# Fitting a minibinder to a Porphyromonas flavodoxin

Target, flavodoxin from Porphyromonas: MKATILYQSKKGRTAGWARAMAMYLWSRGVNVNFGALSDFKDDQIKDSDLLMLGSWTSGWFVVNQHPSHLWVEGSRKLPATLPPNLVLFATYKLRTGAIFNRMKRHLNLSGVACIDTMRSRTGILSEDDKRRLDHYIEKIKTLHEKSK

Starting binder, 72 residues: MKKLMKKANKLFDYAIKNSVVSSSPAALARARELLAKVVAGTPTEADMKELIKLFQDAIAEYEERERRRNGQ

Predicted structure:
Amino acid sequence: MKATILYQSKKGRTAGWARAMAMYLWSRGVNVNFGALSDFKDDQIKDSDLLMLGSWTSGWFVVNQHPSHLWVEGSRKLPATLPPNLVLFATYKLRTGAIFNRMKRHLNLSGVACIDTMRSRTGILSEDDKRRLDHYIEKIKTLHEKSK
Amino acid sequence: MKKLMKKANKLFDYAIKNSVVSSSPAALARARELLAKVVAGTPTEADMKELIKLFQDAIAEYEERERRRNGQ
């Protein structure tokens, strides 16, 4: 099983969260890769079973929550064909609002299942985060068994 | 503590760059326990040194296998 985590981070919270999630997946025996959405190679994404894309939440106070401008620019460089399983994640100060729907509008989701969204105020890996990551591992293992 | 965290991060980055995946269930289980302490904000320096050693051992095992494949 291969997973790729790509993020855009302003103050390090999103990057730290992505690294913690990568370490957790690695500790589950997953072949994991992670890096900045602005600085990736297409072969890092190729043949991944799971793609995780994340941003910090931009917006004014509690309104107009959206992905960062740099996340949007980076998303435009993604390959036309994405991995079959997608998770979106975001860090936030007050709330995330419509950020995940806005992220999806920048992505080609043909043939892609957005299986979950994840949010964190602190960027610290939580027990809920670990349960979600475990669930993604099991779901992908089950799909691989059905395709054999 | 900050230096130990930086070292752990550097070793992890090296491992994923070289596609090093531990096949030891015991080592993976221990890494999860230590990661839980890091997340809770309660790791000791000994905990961090143990996590670093787990990463180092996984890398060393991979490199030893590569030497044997190269006719060592």
């Amino acid at each position: 099983m291969k997973a790729t985590i790509l993020y855009q981070s302003k103050k390090g919270r999103t990057a730290g969260w992505a690294r913690a999630m990568a370490m957790y997946l690695w500790s589950r025996g997953v072949n994991v890769n992670f890096g900045a959405l602005s600085d990736f190679k297409d072969d890092q994404i190729k043949d991944s079973d799971l793609l995780m894309l994340g941003s910090w939440t931009s917006g004014w106070f509690v309104v107009n929550q959206h992905p960062s401008h740099l996340w949007v620019e980076g998303s435009r460089k993604l390959p036309a064909t994405l991995p079959p399983n997608l998770v979106l994640f975001a860090t936030y100060k007050l709330r995330t609002g419509a950020i995940f729907n806005r992220m999806k509008r920048h992505l080609n989701l043909s043939g892609v299942a957005c299986i979950d969204t994840m949010r964190s105020r602190t960027g610290i890996l939580s027990e809920d985060d670990k349960r979600r990551l475990d669930h993604y591992i099991e779901k992908i293992k089950t799909l691989h068994e059905k395709s054999k | 503590m900050k230096k130990l965290m930086k070292k752990a991060n550097k070793l992890f980055d090296y491992a994923i760059k070289n596609s090093v995946v531990s096949s030891s269930p015991a080592a993976l289980a221990r890494a999860r326990e230590l990661l839980a302490k890091v997340v809770a904000g309660t790791p000791t320096e000994a905990d961090m040194k143990e996590l670093i050693k787990l990463f180092q051992d996984a890398i060393a095992e991979y490199e030893e296998r590569e030497r044997r494949r190269n006719g060592q």

The site joins a target helix, carrying R19, A22, M23, W26 and S27, to a strand running from N31 to F34. The binder's first helix lies across both, its second follows the target helix, and its third reaches target W26 through F55. All structures and binding effects described here are computed, and none is measured.

Each round mutates the running best, initially the starting binder, and is compared with it. Mutated residues always belong to the binder.

## Round 1: F12->L + D13->E + I16->K

F12 sits against target A22, M23, W26 and F34, D13 forms a salt bridge with target R19, and I16 covers target N33 and F34. Predicted binding is sharply reduced, and no reliable pose emerges. Lost nonpolar packing is a plausible cause, although the mutations cannot be separated.

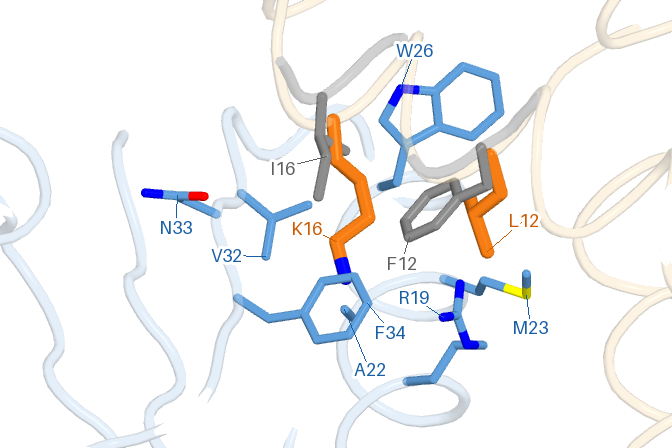
F12->L and I16->K on the earlier pose near target W26 and F34, with old side chains gray, new ones orange and target residues blue. Here and below, any dashes link polar atoms that lie close in one sampled model; the description keeps to bonds found in a majority of the models.

## Round 2: N9->E + R32->Y + A58->P

N9 and R32 hydrogen-bond to target R19 and the target S27 backbone, respectively, while A58 grazes target W26. The combination is computed to be strongly unfavorable, leaving the binder's placement uncertain. Proline may disrupt the third helix, and tyrosine may not replace arginine's bonding.

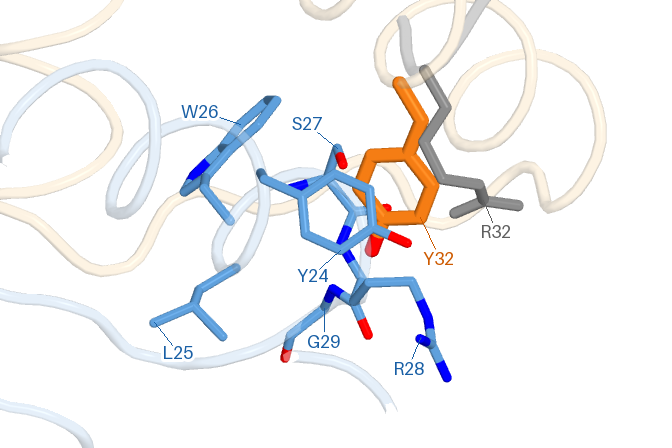
R32->Y on the earlier pose, beside target W26, S27 and R28.

## Round 3: F12->Y

This adds a hydroxyl to the ring lying among target A22, M23, W26 and F34. It is predicted to destabilize the complex greatly. No dependable pose results, but this largely nonpolar patch probably accommodates the extra polar group poorly.

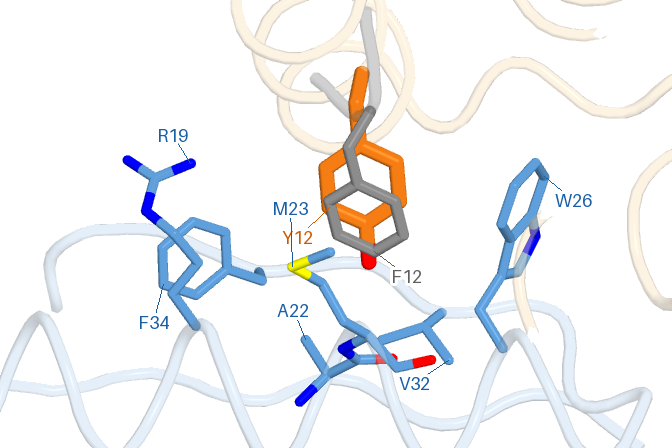
F12->Y among target A22, M23, W26 and F34.

## Round 4: N9->D + V21->S + S22->G

N9 meets target R19, while loop residues V21 and S22 touch target N31 and W26. Predicted binding is reduced, and the new contacts cannot be assigned. Serine and glycine might loosen the loop and offer less surface for packing.

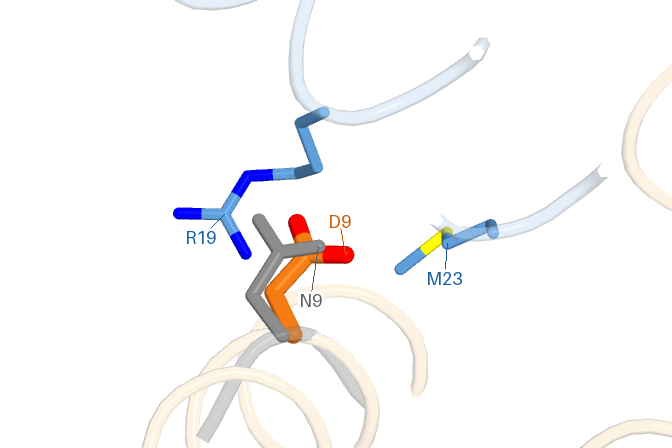
N9->D near target R19 and M23.

## Round 5: S22->Q + L35->F + A58->W

L35 rests on target M23; S22 and, marginally, A58 touch target W26. The set is computed to be unfavorable, with no settled pose. All three side chains grow, so crowding is a reasonable guess.

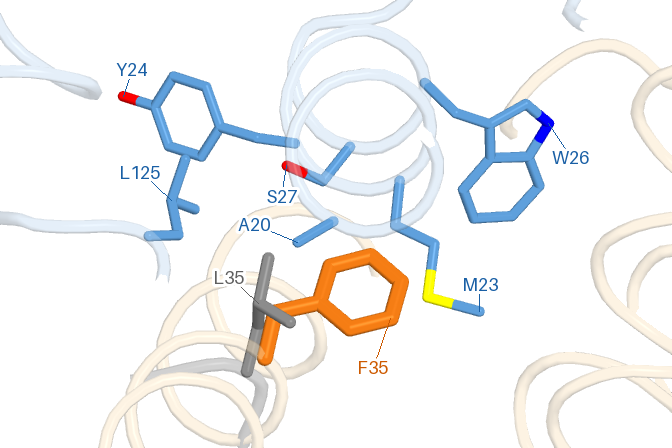
L35->F on the earlier pose, near target M23, W26 and S27.

## Round 6: L35->A

The leucine against target M23 shrinks to a methyl side chain. Predicted binding is greatly improved, and this variant becomes the running best.

A35 touches both M23 and W26 of the target. Binder V38 now reaches M23 too, and binder R32 hydrogen-bonds to the W26 backbone. Removing bulk apparently lets the second helix settle closer, showing how a smaller residue can bring its neighbors into contact.

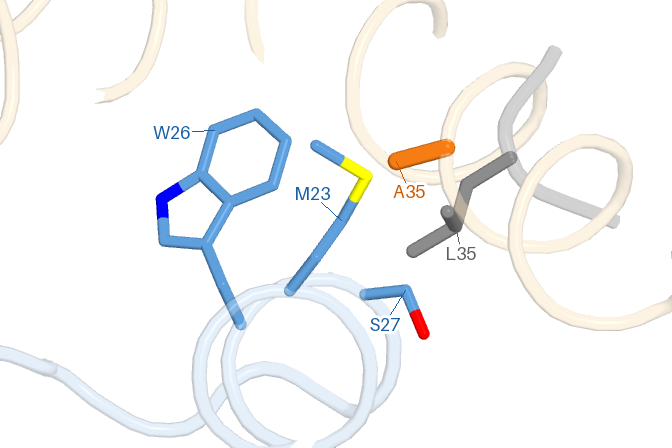
L35->A beside target M23, W26 and S27, with the old binder laid onto the new pose.

## Round 7: N9->Q + R32->I + V39->L

N9 touches target R19, R32 bonds to the target W26 backbone, and V39 contacts target M23, Y24 and K130. Together the mutations are predicted to destabilize the complex. L39 reaches target A20 and L125, and binder I16 gains packing, but the hydrogen bonds to W26 and K130 disappear. Those losses may outweigh the added contact.

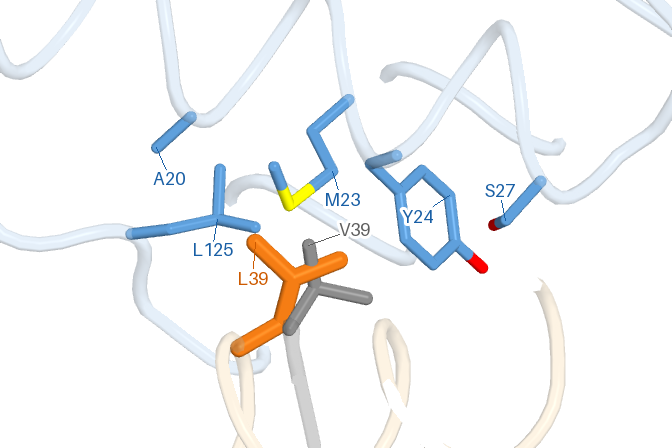
V39->L among target A20, M23, Y24 and L125.

## Round 8: R32->L

Besides its hydrogen bond, R32 lies along target W26, S27 and G29. Replacing it alone is computed to be highly unfavorable. L32 keeps only the W26 packing, suggesting that this spot needs arginine's reach and its ability to donate hydrogen bonds to exposed backbone carbonyls.

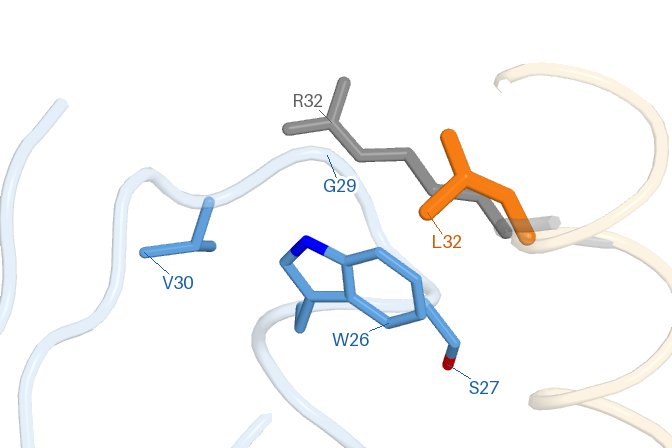
R32->L beside target W26, S27 and G29.

## Round 9: F12->W + A31->F + V38->M

F12 nestles between the target helix and F34, A31 skims target W26, and V38 meets target M23. Predicted binding is much reduced, without a credible pose. The larger side chains together may overfill the space around M23 and W26.

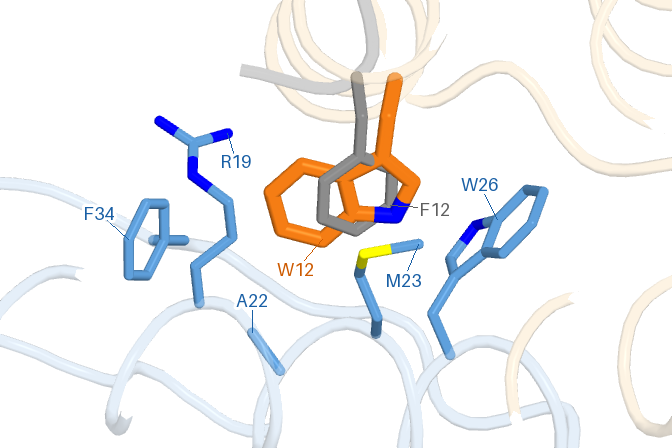
F12->W among target A22, M23, W26 and F34.

## Round 10: D13->Y

D13 pairs its negative charge with target R19. The mutation is computed to be unfavorable. Y13 leans on target F34 instead, and binder F12 also loses touch with R19. Aromatic packing seems a poor exchange for the salt bridge.

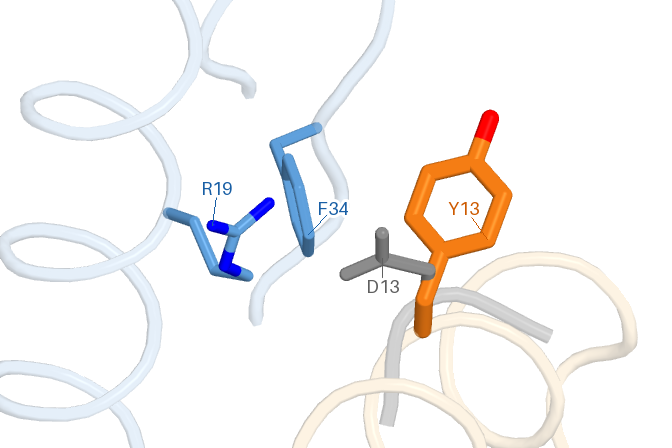
D13->Y with target R19 and F34.

## Round 11: R32->D

The long, positive side chain bonded to the target W26 backbone becomes short and negative. This is predicted to destabilize the complex severely, and no clear placement remains. Aspartate cannot donate that hydrogen bond and probably repels the carbonyl oxygens nearby.

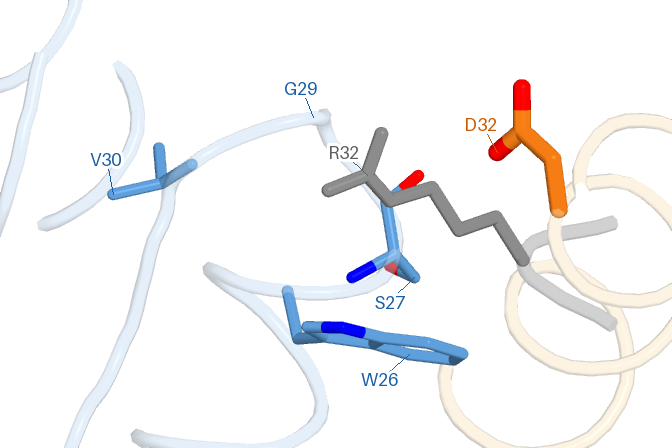
R32->D on the earlier pose, near target W26, G29 and V30.

## Round 12: N9->G + R32->L + V38->I

The original residues touch target R19, W26 and M23, respectively. Predicted binding falls steeply, leaving the interface unresolved. R32->L was damaging by itself and could account for this, so little can be inferred about its companions.

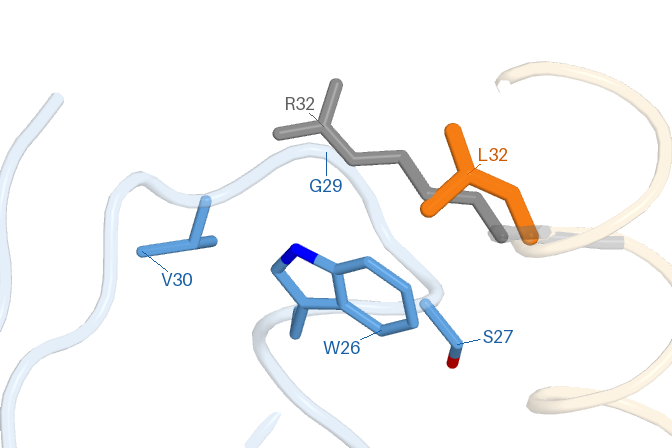
R32->L with target W26, S27, G29 and V30.

## Round 13: L28->F + A31->L + R32->E

All three positions border target W26: L28 through packing, A31 only faintly, and R32 with its hydrogen bond. The trio is computed to be very unfavorable and yields no trustworthy pose. Losing arginine is again a likely contributor, perhaps compounded by bulk around the tryptophan.

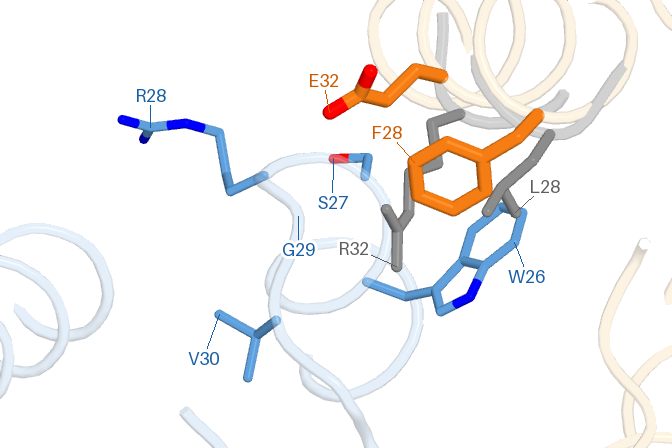
R32->E and L28->F on the earlier pose, near target W26, S27 and R28.

## Round 14: I16->L + A31->E + A36->G

I16 lies over target N33 and F34, whereas A31 and A36 only brush target W26 and S27. The combination is predicted to stabilize the complex, and all three mutations enter the running best.

L16 contacts target V32 and F34 and makes a backbone hydrogen bond with N33. Binder R32 adds bonds to target N31 and the V30 backbone, although binder F12, R32 and A35 each give up some packing. A shift toward the strand may explain the gain, but no single mutation can be credited.

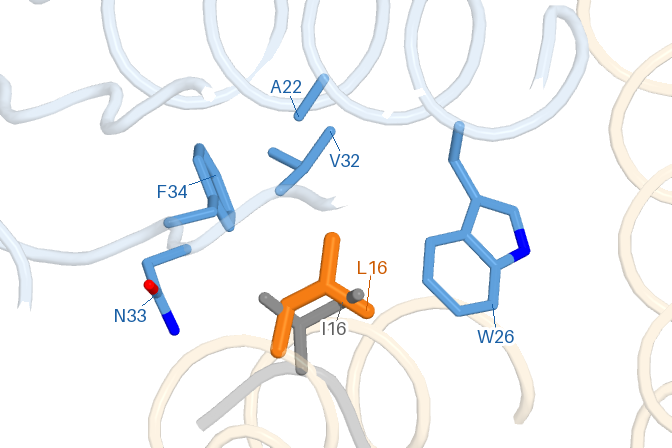
I16->L beside target V32, N33 and F34.

## Round 15: L16->M

L16 engages the target strand from V32 to F34. With methionine, predicted binding is improved, and the mutation is carried forward. M16 keeps those contacts, reaches target W26 and adds a hydrogen bond between its backbone and that of F34. Its flexible, unbranched side chain probably fits better between helix and strand.

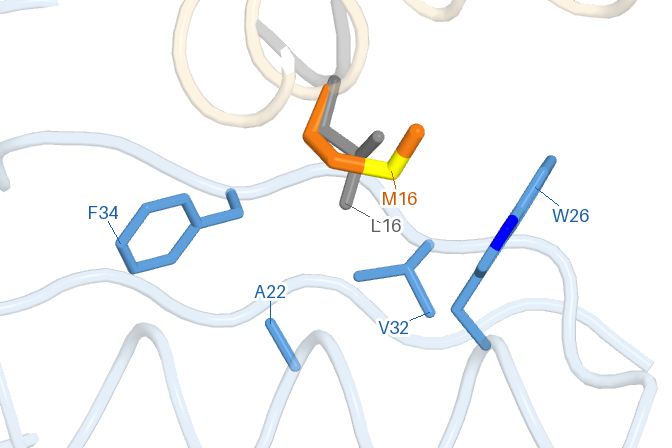
L16->M among target W26, V32 and F34.

## Round 16: D13->L + L28->F + A35->L

D13 holds the salt bridge to target R19, L28 touches target W26, and A35 faces target M23. The variant is computed to be strongly unfavorable, with no convincing pose. It removes the charge pair and restores bulk at 35, both probable liabilities given rounds 10 and 6.

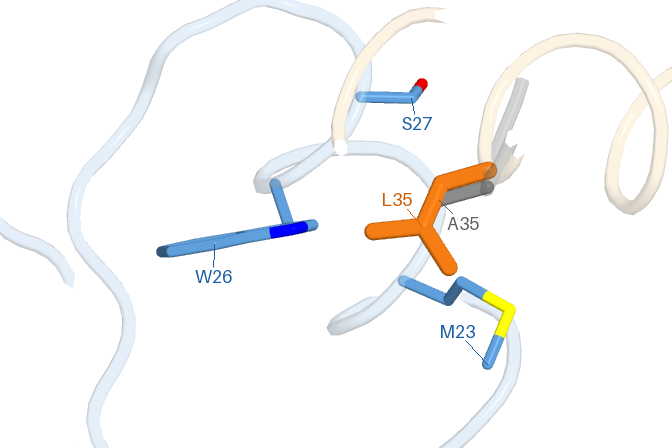
A35->L on the earlier pose, beside target M23, W26 and S27.

## Round 17: F12->Y

In the running best, F12 contacts target R19, A22, M23 and W26. Predicted binding is greatly reduced. Y12 retains that packing and even hydrogen-bonds to the backbone at A22 and M23, so the contacts alone do not explain the result. Stripping water from the hydroxyl may cost more than these bonds repay.

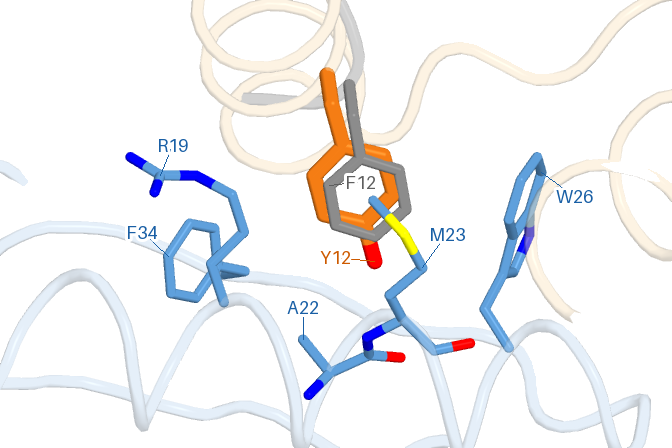
F12->Y among target R19, A22, M23 and W26.

## Round 18: V39->L

V39 sits against target M23 and Y24. Lengthening it is predicted to destabilize the complex. L39 adds target A20, and binder R32 gains a bond to the target G29 backbone, so the contacts offer no obvious cause. Compact valine may simply fit with less strain.

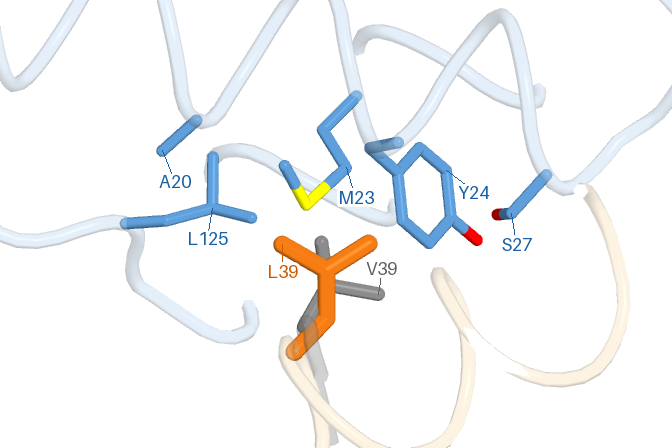
V39->L near target A20, M23 and Y24.

## Round 19: K17->Y + L28->E + E31->A

K17 has a salt bridge to target D39 and a backbone hydrogen bond with target N33. L28 rests on target W26, which E31 hardly reaches. The set is computed to be favorable and becomes the running best.

Y17 keeps the N33 bond, hydrogen-bonds to D39 and lies against target D39 and K41. E28 largely leaves W26, while binder A31, A35 and F55 close around it; binder M16 loses its backbone bond to target F34. Broader loop contact and a snugger fit at W26 could both contribute.

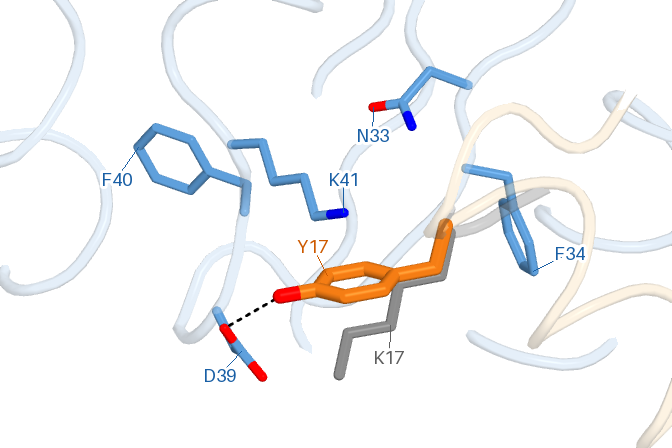
K17->Y beside target N33, D39 and K41.

## The overall best design

The round 19 design is the best of the series, with predicted binding greatly improved over the start. It carries I16->M + K17->Y + L28->E + L35->A + A36->G, position 31 having returned to alanine.

Final binder: MKKLMKKANKLFDYAMYNSVVSSSPAAEARARELAGKVVAGTPTEADMKELIKLFQDAIAEYEERERRRNGQ

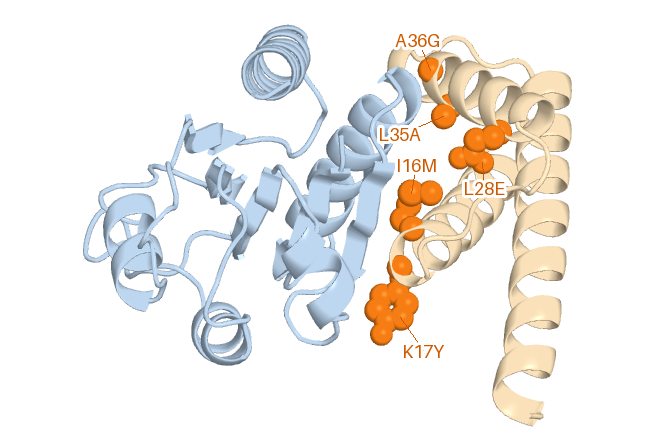
The final complex, with the target pale blue, the binder pale orange and side chains that differ from the start as orange spheres.

## What this target wants from a binder

The predictions favor a close, nonpolar fit around target M23 and W26. On the binder, that means phenylalanine at 12, flexible methionine at 16 to span helix and strand, small alanine at 35 and compact valine at 39. Binder A31, V38 and F55 complete this surface, though none is tested alone.

Around that core, they favor specific polar partners: arginine at binder position 32 to donate hydrogen bonds where the target helix ends, and aspartate at 13 to pair with target R19. Tyrosine at 17 appears to suit the target's D39 and K41 loop, but like E28 and G36 it is supported only in combination.

The predictions argue against a hydroxyl on the ring at 12, leucine at 35 or 39, losing the salt bridge at 13, and nonpolar or acidic replacements at 32. Several variants gain contacts yet are computed to bind less well, so matching each side chain's size and polarity to its surroundings appears to matter more than touching more of the target.